Scientist: The site on the beta subunit of C-glycoside deglycosidase from Microbacterium trichothecenolyticum mixes aromatic and aliphatic loops with charged side chains and a strand offering backbone hydrogen bonds. How does a minibinder cover the greasy parts while satisfying the polar ones?

The target is: MIPDRIIEQGTLRTDGPRAAVEVRLPWYRALPGSCIAGAELTIDGKTAPAESLRWEMNGAEFTFDELRTNIDEWWFPTDSAVLSGDLDIEADAEHEVTVGLTLYIPYIIISDTETLHIDEKNTKTMKAVAA

The starting binder, 94 residues long, is: GPSLIIAFVIIDDDDNVEAHAFEFRREGSRTVVARQVDPDDVEAEVGFTVSDGDTTRSTTDEDGNVYIVFSGRNLTDDEIDQRILEAIRAFFNQ

Predicted complex (target, then binder):
Amino acid sequence: MIPDRIIEQGTLRTDGPRAAVEVRLPWYRALPGSCIAGAELTIDGKTAPAESLRWEMNGAEFTFDELRTNIDEWWFPTDSAVLSGDLDIEADAEHEVTVGLTLYIPYIIISDTETLHIDEKNTKTMKAVAA
Amino acid sequence: GPSLIIAFVIIDDDDNVEAHAFEFRREGSRTVVARQVDPDDVEAEVGFTVSDGDTTRSTTDEDGNVYIVFSGRNLTDDEIDQRILEAIRAFFNQ
């Protein structure tokens, strides 16, 4: 059986104009914020505007521009982060959620010009809970 | 193109087992990407069992995919990094 991957089941939330879901690190060891290169949040086929995305970890919320230079905050495999974006979805209804992540793995240097990336998508269906 | 699939099996002092597995593949002309896969499937492919202890097992299927299981007692993240790096370089760099 394949283990649970990116999306934490049962964690979809909405407060009206925004949706949020918890995500787990699909790698075996922690990464700093600067290694979280990008994300995508799609619910029922509609993708949140990239500029609306926020990443919450370690009690703080970041834009992806802020993450890009953050070497001090780390995402651990044992911790969930929260990915949120501008999507108006119905509370108390089932939704299909797709999360895409692009992660850099800076210590796996394949060649002079190439390091390893994780580029992964995960899709789950769940009921949204009003936040 | 063919994939490199690696599972690592960590055995603790109480013989509890923690396993992870990843598929590495070339996307486009210059990018190697990883995704998580089920370690049970990789272990089955190479015929690994936990009684094998500290070992490395590998096989290549008819499509050129390479499956590797490496296992060890109390493997550290640094040891895992090195084994993955060596395998990736061998498979994707000539």

Colleague: Every structure and outcome here is a computed prediction, not a laboratory measurement. At the start, binder F8, F22 and F24 cover target W27 and Y28, while strand 3 pairs with the backbone of target H117. Helix 2 brings aspartates to target R29 and aliphatic side chains to target I108, I109 and I110.

Scientist: Say whether R26Y with D38I raises binding.

Colleague: It doesn't; predicted binding is flat. Position 26, on strand 2, gives up its salt bridge to target E114. Loop residue 38 keeps target P3 but loses M1 and I2. New packing from strand 3 may compensate. The starting design remains the parent.

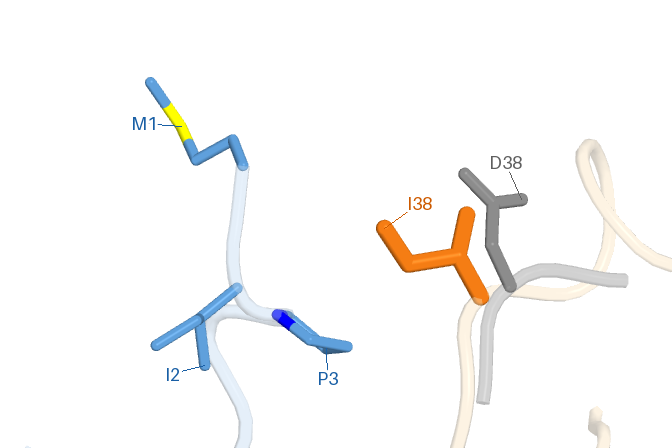
D38I beside target M1, I2 and P3, with the old side chain gray, the new one orange and target residues blue. These views use one predicted model apiece and draw its polar contacts as dashes; a bond that most other predictions lack is treated as absent in the text.

Scientist: Is D38L with D78Q likely to strengthen binding?

Colleague: No, it is predicted to be neutral. Residue 38 again keeps only target P3, and the uncharged glutamine on helix 2 loses the salt bridge to target R29. Binder D77 and D81 still pair with that arginine, which may make D78 dispensable.

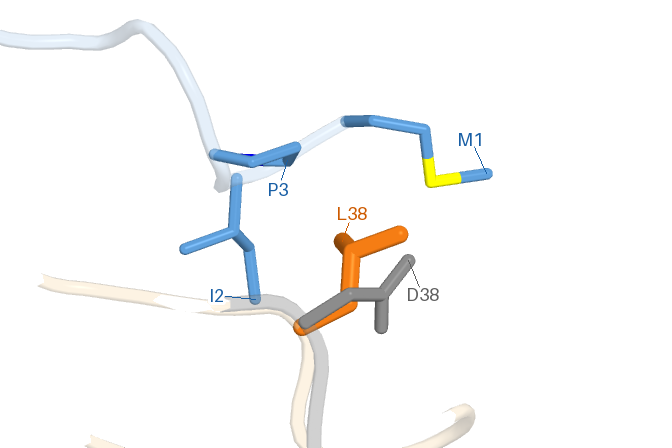
D38L beside target M1, I2 and P3.

Scientist: Is the V33T, T59V design a better binder than the parent?

Colleague: Yes, it is predicted to be better, and becomes the parent. On strand 3, the valine only grazes target L116, H117 and D119, whereas threonine rests against H117. A hydroxyl may suit those partly polar surroundings. Position 59, on strand 4, has no lasting contact either way, but its contribution can't be separated.

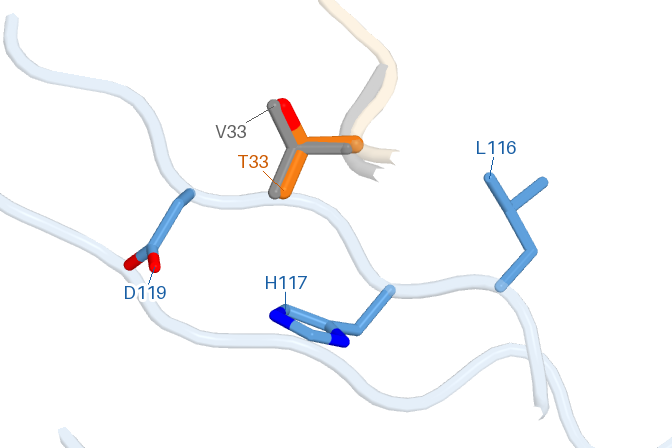
V33T near target L116, H117 and D119.

Scientist: Describe the predicted effect of H20N with V66T.

Colleague: Improvement. Both histidine and asparagine at position 20, on strand 2, merely brush target Y28 in this comparison, and position 66, on strand 5, stays off the target. The contacts don't explain the gain. Both swaps carry forward.

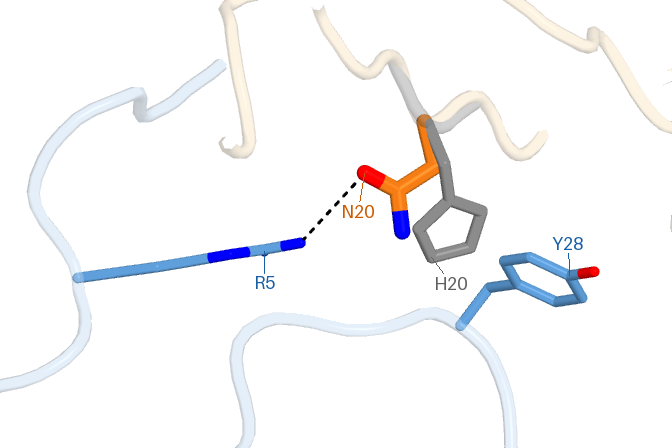
H20N near target R5 and Y28.

Scientist: Does the F22V, V37G design lose affinity?

Colleague: Yes, predicted affinity falls sharply. Valine on strand 2 still meets target W27 and Y28, but probably covers their rings less fully than phenylalanine. Loop residue 37 shifts its faint contact from target P3 to M1 and I2, and glycine may loosen the backbone. Either swap could be responsible.

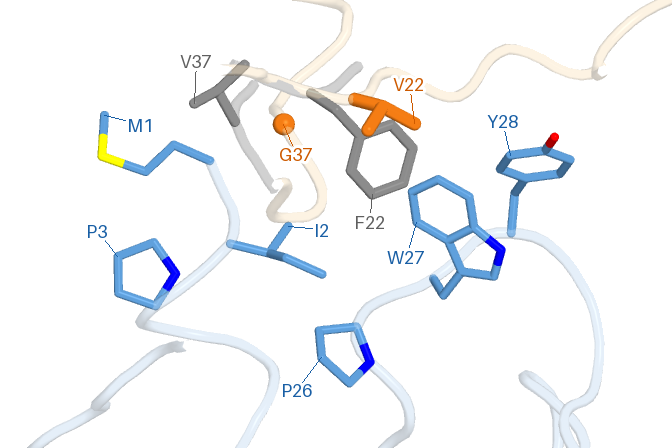
F22V and V37G with target M1, I2, P3, W27 and Y28.

Scientist: Say whether F22Y with T56P raises binding.

Colleague: It doesn't; modelled binding is about level, so the parent stays. Tyrosine keeps the packing against target W27 and Y28 and adds a hydrogen bond to the Y28 backbone, without a net gain for the pair. Position 56, on strand 4, makes no stable contact before or after.

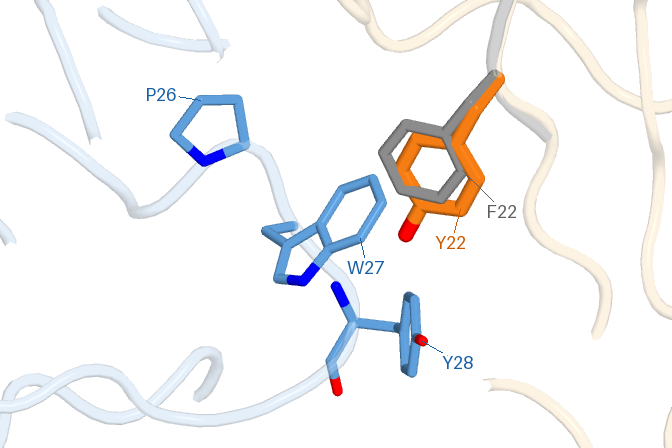
F22Y beside target P26, W27 and Y28.

Scientist: Is R30N with V37W likely to strengthen binding?

Colleague: No, it is expected to weaken it. Residue 30, on strand 3, only skims target E114 in either form, and even tryptophan at loop position 37 hardly reaches target P3. Binder F8 loses its contact with target Y28, but the swapped residues' own contacts offer no explanation.

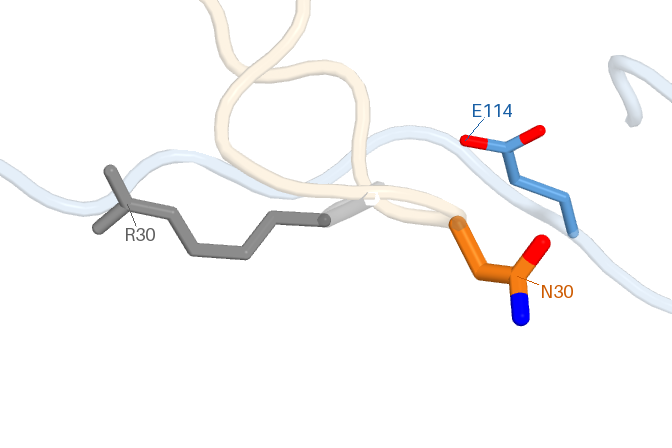
R30N near target E114.

Scientist: Is the I84L, R89M design a better binder than the parent?

Colleague: No, it is predicted to be poorer. Both sit on helix 2. Leucine keeps target Y28 and adds W27. Methionine still lies against target I110, but can't donate arginine's hydrogen bond to the target I109 backbone. That loss may outweigh the added packing, though neither swap is isolated.

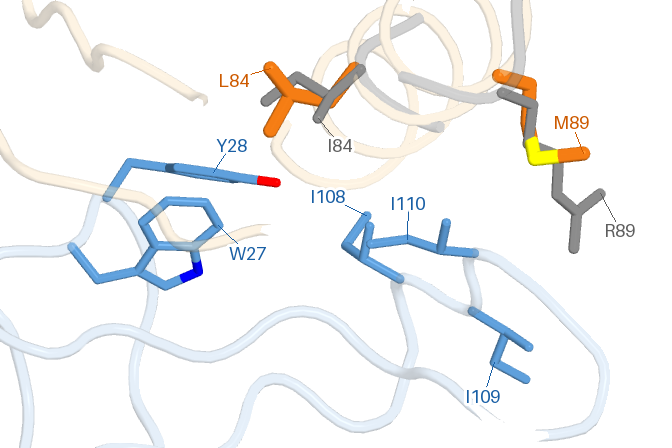
I84L and R89M with target W27, Y28, I109 and I110.

Scientist: What is predicted for T33V with D40E?

Colleague: Decline. The restored valine packs against target H117, which this parent's threonine only grazes, so touching that histidine can't alone explain the earlier gain. On helix 1, residue 40 loses a faint contact with target M1. Elsewhere, binder Q36 loses its backbone hydrogen bond to target E120.

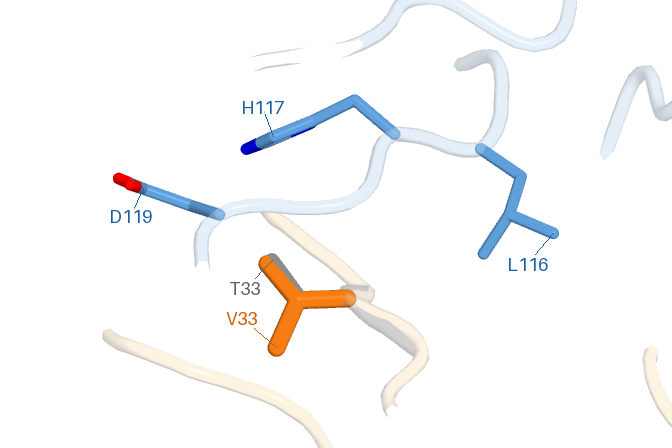
T33V near target L116, H117 and D119.

Scientist: Does T33V with T66V lose affinity?

Colleague: Yes, a little predicted affinity is lost. Residue 33 stays at the fringe of target L116, H117 and D119, and residue 66 stays clear of the target. Each swap trades a hydroxyl for a methyl, so polarity may matter, but their contacts show no cause.

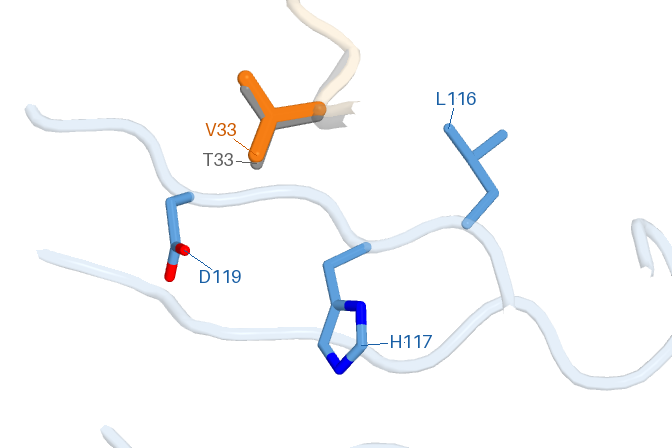
T33V alongside target L116, H117 and D119.

Scientist: Say whether T33V with Q36E raises binding.

Colleague: It doesn't; it greatly lowers predicted binding. Valine again meets target H117. Glutamate, also on strand 3, keeps the backbone hydrogen bond to target E120 and gains a salt bridge to target R5 and packing with P26. That looks attractive, but a negative charge near E120 may be costly. The milder losses with the other T33V pairings cast suspicion on Q36E.

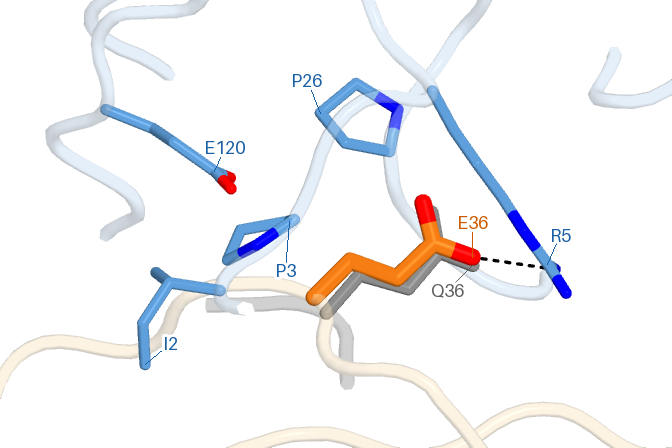
Q36E among target R5, P26 and E120.

Scientist: Is the F24M, D77W design a better binder than the parent?

Colleague: No, they're predicted to be on par. Methionine on strand 2 keeps target W27 but loses L116. Tryptophan on helix 2 forfeits the salt bridge to target R29, still lies against it, and reaches target Y28. The new packing may offset the losses, and neither swap is kept.

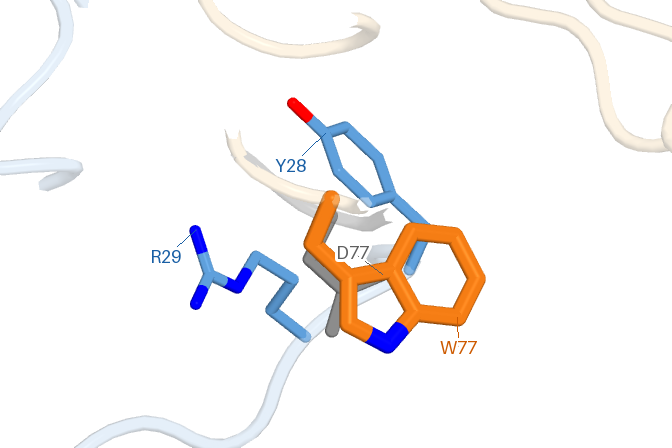
D77W beside target Y28 and R29.

Scientist: Sum up the predicted effect of F22Y with R35K.

Colleague: Decline, though slight. Tyrosine again adds its hydrogen bond to the target Y28 backbone. Lysine on strand 3 lies against target E120 as arginine does, but puts its positive charge near target R5. Repulsion is plausible, since the other F22Y design is neutral.

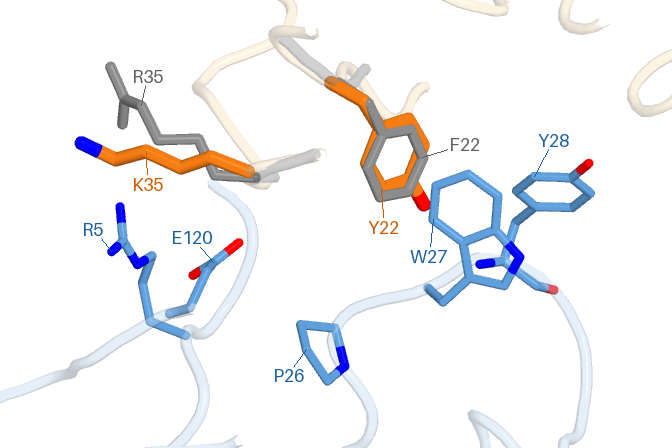
F22Y and R35K with target R5, W27, Y28 and E120.

Scientist: Does the F8L, N20H design lose affinity?

Colleague: Yes, computed affinity drops. Leucine on strand 1 still touches target Y28, and histidine packs against target M1 and Y28, where asparagine just brushes the tyrosine. Meanwhile binder V32 and A34 lose their packing with target L116. The result fits the earlier gain involving H20N, but removing the F8 ring could also matter.

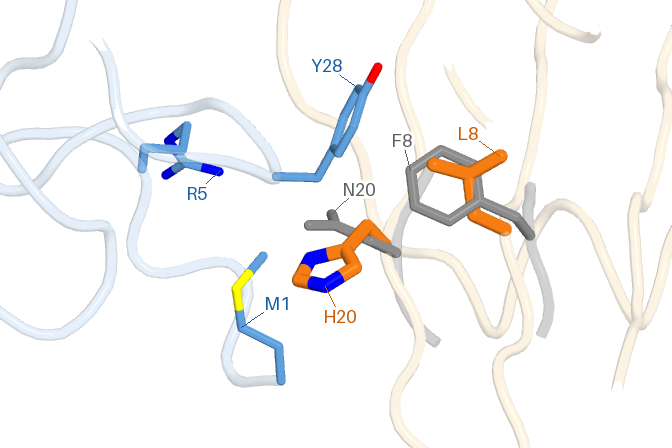
N20H and F8L with target M1, R5 and Y28.

Scientist: Say whether A19S with I88L raises binding.

Colleague: It does in the prediction, and this design becomes the parent. Residue 19, on strand 2, loses a marginal contact with target M1. Leucine on helix 2 sits against target I110, as isoleucine does, and binder T33 settles against target H117. Leucine's different branching may fit better, but the contacts don't single out either swap.

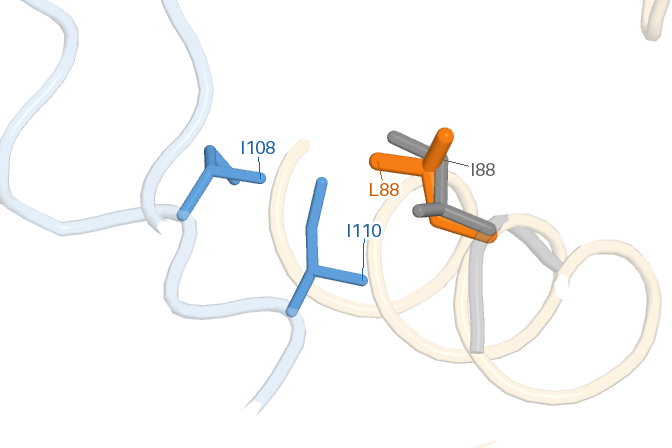
I88L beside target I108 and I110.

Scientist: Is T31I with A34T likely to strengthen binding?

Colleague: No, it is predicted to weaken it. Both lie on strand 3. Residue 31 goes from glancing contacts to packing against target I110 and E114, with a backbone hydrogen bond to the latter. But residue 34 loses both its packing with target L116 and its backbone pairing with H117. Threonine may be too bulky where the strands meet.

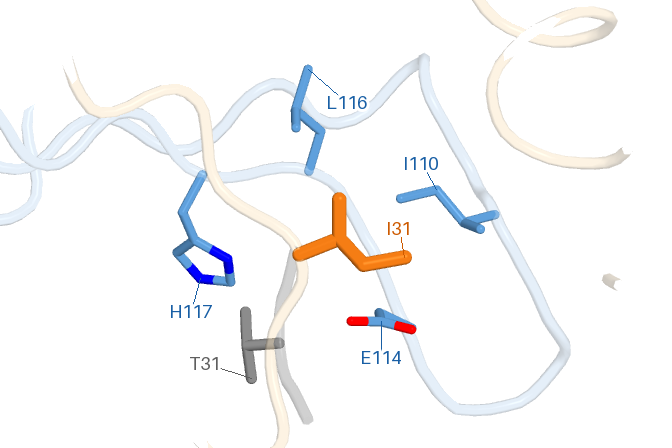
T31I with target I110, E114, L116 and H117.

Scientist: Which design comes out best overall?

Colleague: The one carrying V33T, T59V, H20N, V66T, A19S and I88L. It is predicted to bind far better than the start, with moderate confidence in the modelled interface.

Its sequence is: GPSLIIAFVIIDDDDNVESNAFEFRREGSRTVTARQVDPDDVEAEVGFTVSDGDTTRSVTDEDGNTYIVFSGRNLTDDEIDQRILEALRAFFNQ

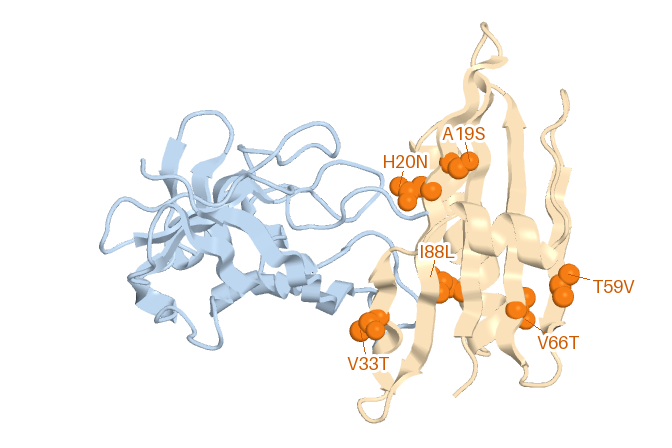
The final complex, with the target pale blue, the binder pale orange and side chains that differ from the start as orange spheres.

Scientist: So what does this target want from a binder?

Colleague: The predictions favor aromatic side chains at binder positions 8 and 22, with a hydrophobic one at 24, covering target W27 and Y28. On strand 3, they favor a small A34 for backbone pairing with target H117, threonine at 33 and an uncharged Q36 between target R5 and E120. On helix 2, I80 and I84 meet target Y28, L85 and L88 cover the target's isoleucine loop, and R89 hydrogen-bonds to that loop's backbone. Binder D81 engages target Y28 and R29, while D77 or D78 seems replaceable.

Designs that shrink the rings at 8 or 22, enlarge 34, make 36 acidic or remove the donor at 89 all fare worse, as do those with glycine or tryptophan at 37. The swaps come in pairs, so each warning is an inference. Overall, the predictions favor preserving the aromatic cover and strand pairing over simply adding contacts.